An exposed β-strand poses a particular chemical problem: its backbone needs hydrogen-bond partners, while the side chains around it mix hydrocarbon with charge. The site on this target, a cyclopropane-fatty-acyl-phospholipid synthase from Clostridiaceae, combined such a strand with a neighboring helix and several glutamates.

Target sequence: MDKMKDFFNNLAEDWDNHSKGDPEKMERIFKTAELKDNSKILDIACGTGVLEEFLLKHNPHSILAVDLSEKMIEKAKSKYKDPKITFLCENVFNLKNEKFDFIIVYNAFPHFLEPQKFIEHISTLLNENGQFVICHGMGRKHLNDHHKRTANEISLGLKPASEVAELISSHFNIKSVIEEEHIYIVYGTKK

Starting minibinder: MSELNVELRFYPDEDRVSALLEIDGRYFIFEASKEEYGGSEEGAIRSLFRKALRMVRIQERQKQ

Predicted starting complex, target first:
Amino acid sequence: MDKMKDFFNNLAEDWDNHSKGDPEKMERIFKTAELKDNSKILDIACGTGVLEEFLLKHNPHSILAVDLSEKMIEKAKSKYKDPKITFLCENVFNLKNEKFDFIIVYNAFPHFLEPQKFIEHISTLLNENGQFVICHGMGRKHLNDHHKRTANEISLGLKPASEVAELISSHFNIKSVIEEEHIYIVYGTKK
Amino acid sequence: MSELNVELRFYPDEDRVSALLEIDGRYFIFEASKEEYGGSEEGAIRSLFRKALRMVRIQERQKQ
């Protein structure tokens, strides 16, 4: 039961805004991932659009935000009216011959049950030197403890960031890896 | 054979250990809870060292 106490304490965080997105965490993620002005951005598994208000601050060329859930996309569209953002209810594997400069997966990587196929597909969606970042707003231990308590069997669990970096290194040059109690980042550029 | 300039620093604290790994000007940061290793600082450090070695191997492959 001590682990449950730790789980709730970390989830409740003193400045707790993790579900809406913590501005300091978002800026650390974008800085680590070297997000550039005028980027054509793909937000994979965007949910209700947690990232979009923060991505807009970096003067994107465009943002395509995709999610499998129609309900999530409907909610995201109701929150954002910026013409730079397109929300699409779609399977990311149906995106073909499109090229992006920056692709981000936030709080969603463990739900891709065929990670090697996913990484191969992401590589096809990136321009030369395109940027790919896998990140989470909480650490691996906290996320995996949550999944165990909820008995969520549709998730692979979040692997150590060093192992995910090794997995993607077949298609990406690894530029940074950060795994701390409250943040998880794997960042690389297309080979 | 190309060389990698590698620096690994450990920062023990009361309940965790942090590791800062620098390879050719790039930074990799890992933390390990001592609780996960029975309160063992050594166990936490060994875990971080394994993660650091993985990064070194990845960076070595990326150079050649």

The binder's third strand paired with the target's strand at V177 and E179, while its helix lay across target residues S162, A165, E166 and I174. All structures and binding outcomes here were predictions from modeled interfaces, not measurements. Each variant was compared with the reference, the best design up to that point.

## Variant 1: Q62F

Q62F underperformed in silico. Near the end of the binder's helix, Q62 had rested against target N173 and I174 and hydrogen-bonded to the I174 backbone. Phenylalanine cannot make that bond, which may explain why no reliable complex emerged.

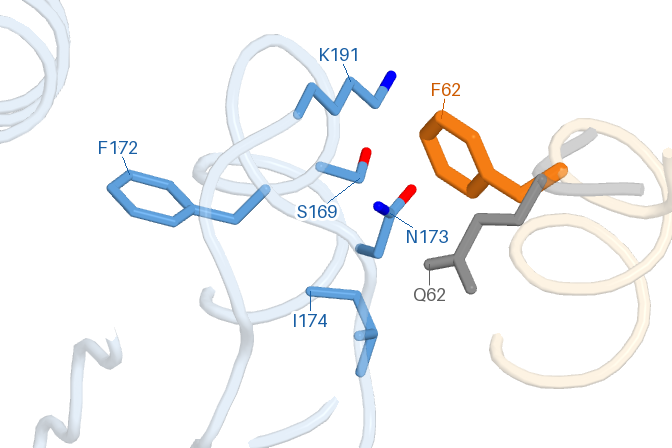
Q62F near target N173 and I174, with the old side chain gray, the new one orange and target residues blue. Each close-up shows one of several predicted models, with close polar atoms joined by dashes; a bond that most other predictions lack is treated as absent in the text.

## Variant 2: N5S

N5S, in the binder's first strand, was predicted to impair binding. The variant could not be placed with confidence, yet N5 had made no consistent target contact, so the contacts offered no explanation.

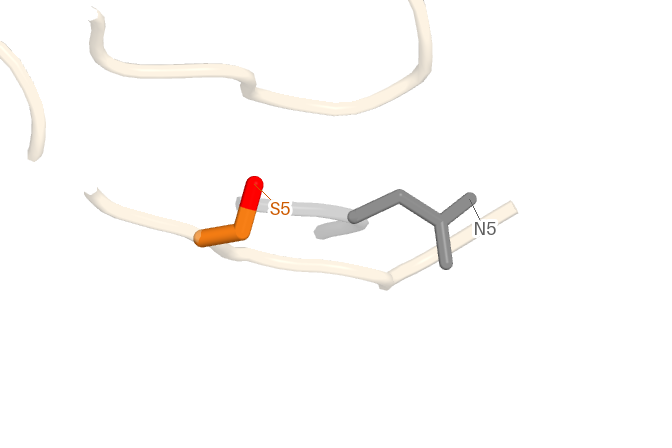
N5S overlaid on the earlier pose, with no target residue close enough to draw.

## Variant 3: F28L and R54K

F28L with R54K was inferior by the score, and its pose was uncertain. In the binder's third strand, F28 had covered target K175, S176 and V177. From the helix, R54 had hydrogen-bonded to target S162 and formed salt bridges with E163 and E166. Leucine offers less surface and lysine fewer hydrogen-bonding groups, but their effects could not be separated.

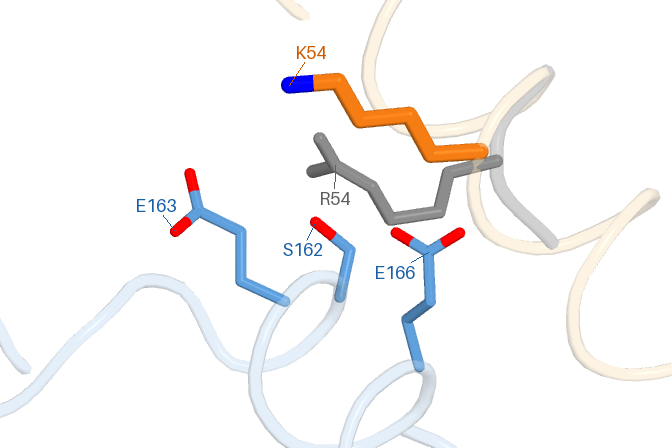
R54K overlaid on the earlier pose, beside target S162, E163 and E166.

## Variant 4: M55T

The helix mutation M55T was predicted to be deleterious. Methionine had nestled against target S162, A165 and V177, and the variant found no convincing placement. Short, polar threonine probably could not fill this largely nonpolar space.

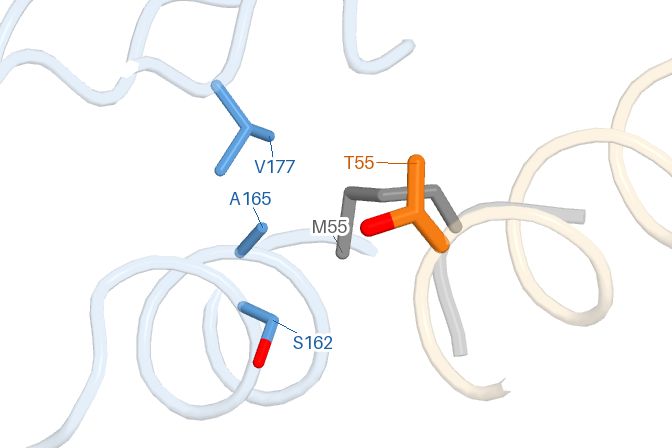
M55T beside target S162, A165 and V177.

## Variant 5: Q62D

Q62D also underperformed in silico, leaving the binding geometry unresolved. Aspartate is shorter than glutamine and lacks its amide hydrogen-bond donor. Together with Q62F, this suggested that the bond to the target's I174 backbone mattered.

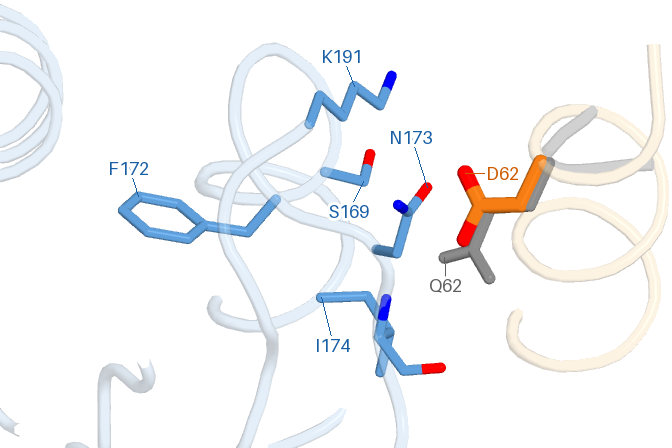
Q62D overlaid on the earlier pose, near target N173 and I174.

## Variant 6: R26E and E36L

Combining R26E and E36L was predicted to impair binding, and no dependable pose resulted. R26, on the binder's third strand, had leaned against the like-charged target K175, while E36 lay in a loop without persistent target contact. Reversing the charge at position 26 might have relieved repulsion, but the paired mutation obscured its individual effect.

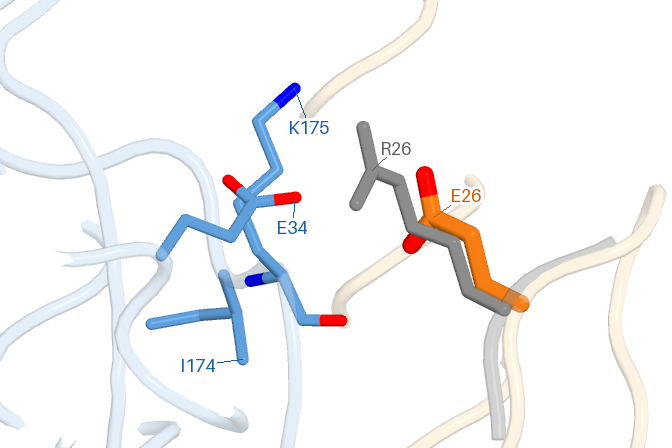
R26E overlaid on the earlier pose, near target E34, I174 and K175.

## Variant 7: F10Y

F10Y outperformed the starting design in silico and became the reference. Neither residue at this first-strand position steadily touched the target. Elsewhere, binder F30 gained contact with target S162, while the binder lost R16's salt bridge to E181, R54's hydrogen bond to S162 and M55's contact with A165. These shifts did not readily explain the gain.

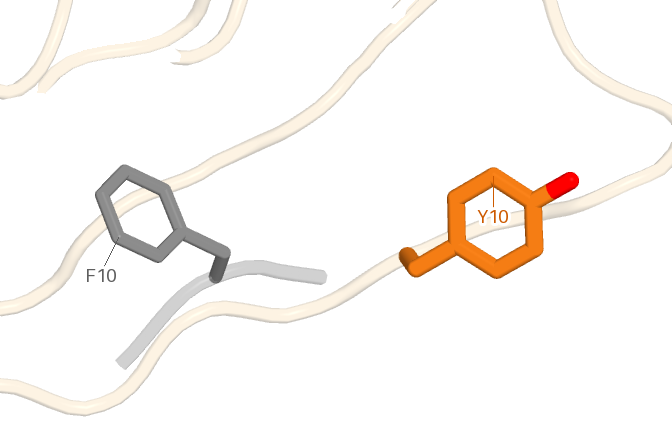
F10Y with the old binder overlaid on the new pose and no target residue close enough to draw.

## Variant 8: K51E

K51E was predicted to be neutral and was not kept. In the binder's helix, K51 had touched target S162 and sat near the like-charged R140. Glutamate removed that pairing and hydrogen-bonded to S162, and binder R54 regained its own bond to that serine. The tidier chemistry brought no clear advantage.

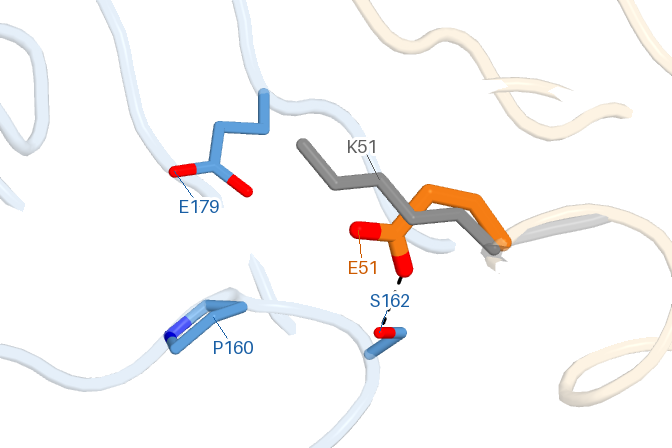
K51E beside target P160, S162 and E179.

## Variant 9: R54Q

R54Q was comparable by the score, so arginine stayed. It had lain against target S162, E163 and E166, forming a salt bridge with the last. Glutamine instead hydrogen-bonded to E166 and to both the backbone and side chain of S162. Neutral hydrogen bonds apparently compensated for the lost charge pair.

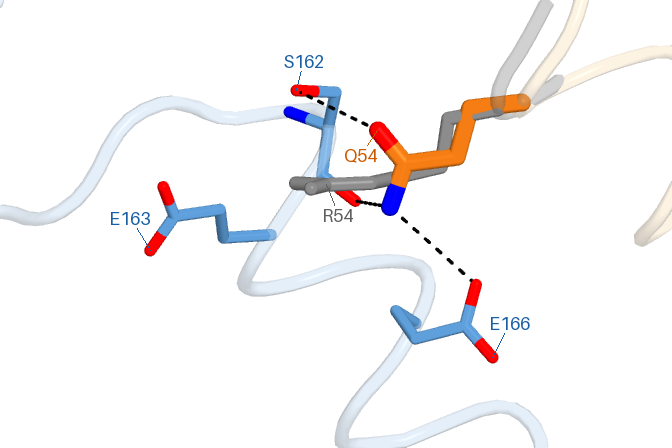
R54Q beside target S162, E163 and E166.

## Variant 10: R26N

R26N was predicted to improve binding greatly and joined F10Y in the reference. Asparagine kept the contact with target K175 without arginine's positive charge. Next door, binder Y27 exchanged a backbone hydrogen bond to target S176 for backbone-to-backbone bonds with K175 and V177, and binder M55 recovered contact with A165.

A smaller, neutral residue plausibly let the strands pair more fully. Charge relief may not have been the whole story, since the variant containing R26E had underperformed, albeit with a second mutation.

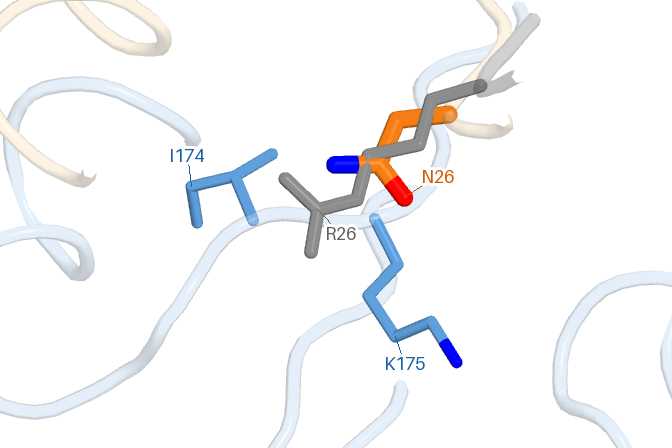
R26N beside target I174 and K175.

## Variant 11: Y27E

Y27E left predicted binding essentially unchanged and was set aside. On the binder's pairing strand, tyrosine had hydrogen-bonded to target T32 and lain over S176 and I178. Glutamate gave up those contacts but retained the backbone bonds to K175 and V177, adding one to S176. The backbone seemed to matter more than the ring.

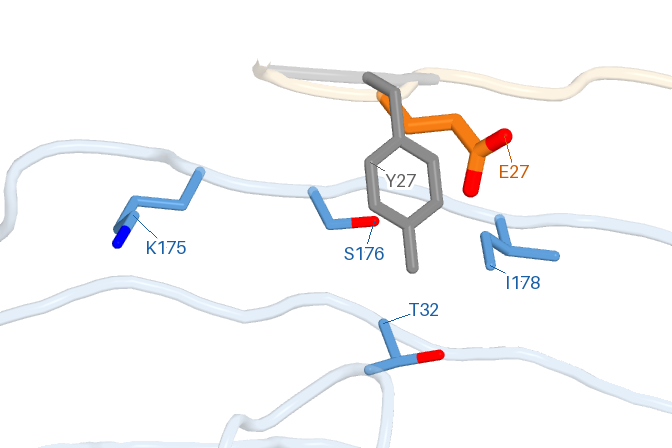
Y27E among target T32, K175, S176 and I178.

## Variant 12: R54H and I58E

The helix mutations R54H and I58E underperformed severely in silico, yielding no trustworthy complex. R54 had formed a salt bridge with target E166, and I58 had fitted against A165, E166 and I174. Since R54Q was tolerated, the likelier cause was I58E, which put a negative charge against nonpolar groups and another glutamate. Histidine's contribution nevertheless remained unknown.

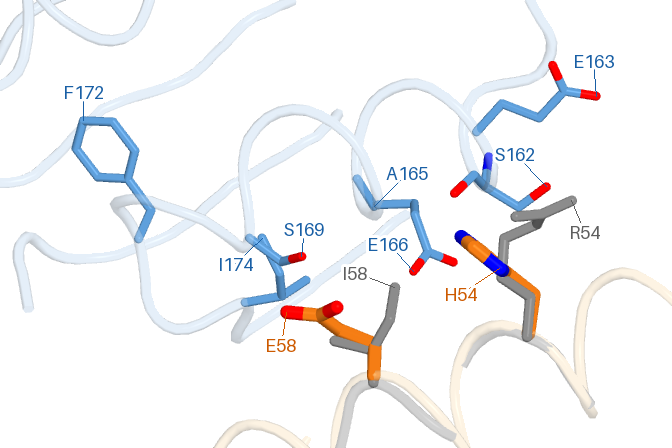
R54H and I58E overlaid on the earlier pose, near target S162, A165, E166 and I174.

## Variant 13: N5S and A19L

N5S with A19L was superior by the score, and both were carried forward. These positions, in the binder's first and second strands, had no stable target contacts before or after. An effect on the binder's own fold was possible, but the contacts did not account for the gain. N5S alone had been unfavorable in an earlier background, and A19L was never tried alone, so neither could take sole credit.

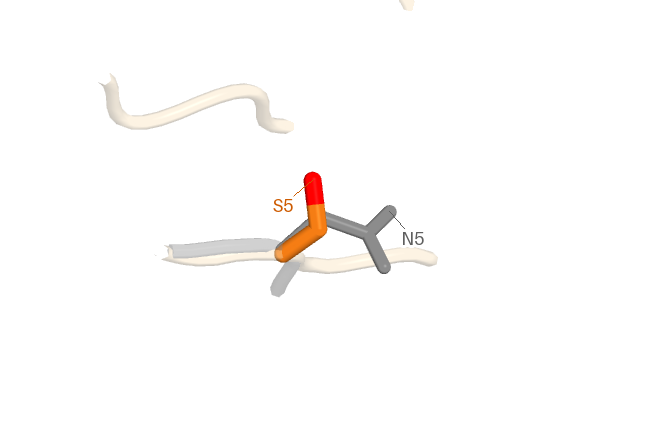
N5S, with no target residue close enough to draw.

## Variant 14: Y27T

Y27T performed on a par with the reference in silico and was not adopted. Like glutamate, threonine lost the side-chain contacts with target T32, S176 and I178 while preserving backbone pairing with K175 and V177. This again pointed to a permissive side-chain position.

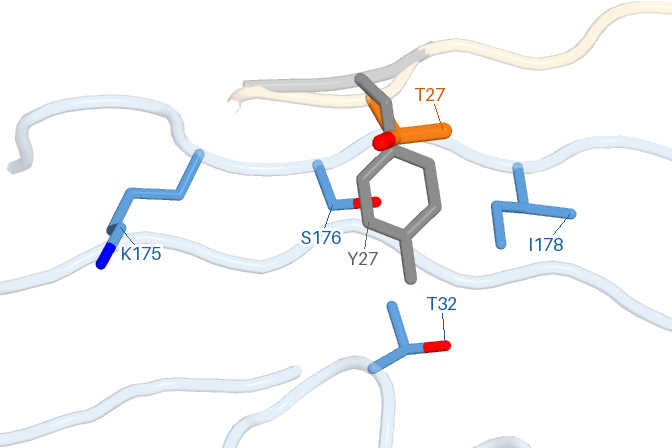
Y27T among target T32, K175, S176 and I178.

## Variant 15: F30R

F30R was predicted to be strongly deleterious. From the binder's third strand, F30 had pressed against target S162 and V177, whereas the arginine variant had no credible pose. Replacing the ring with a charged group probably disrupted nonpolar packing around V177.

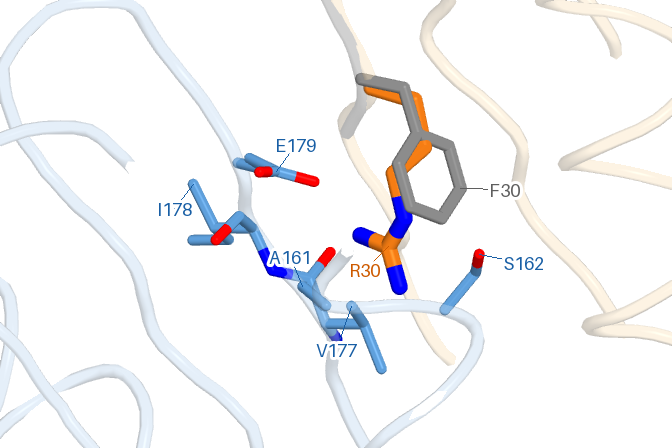
F30R overlaid on the earlier pose, near target S162, V177 and E179.

## What the predictions favored

The best design carried N5S, F10Y, A19L and R26N. It was far superior to the start by the score, with a confidently modeled interface.

Final minibinder: MSELSVELRYYPDEDRVSLLLEIDGNYFIFEASKEEYGGSEEGAIRSLFRKALRMVRIQERQKQ

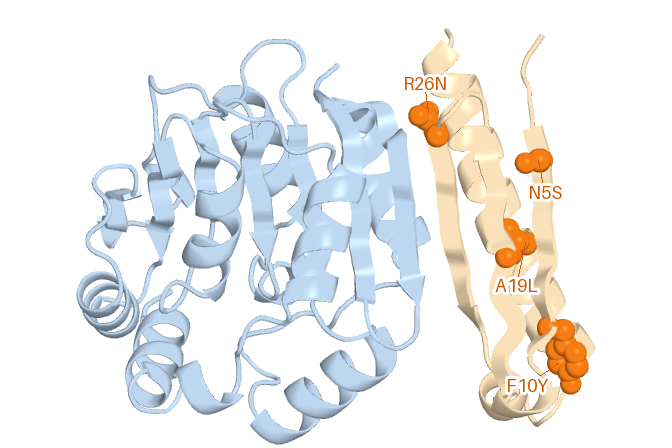
The final complex, with the target pale blue, the binder pale orange and the changed side chains as orange spheres.

The predictions favored backbone pairing from binder positions 27, 29 and 31 to target K175, V177 and E179, with a small, neutral amide at position 26 beside K175. They also favored sizable hydrophobic residues at binder positions 30 and 55 over target V177. F28 and I58 belonged to the same nonpolar face, although each was changed only in combination. At position 62, glutamine's bond to the target's I174 backbone appeared worth preserving.

Binder positions 27, 51 and 54 tolerated some polar or charged alternatives without predicted gain. The changes to avoid were those that introduced charge into the nonpolar patch, shortened its side chains, or removed the hydrogen-bond donor facing the target's I174 backbone.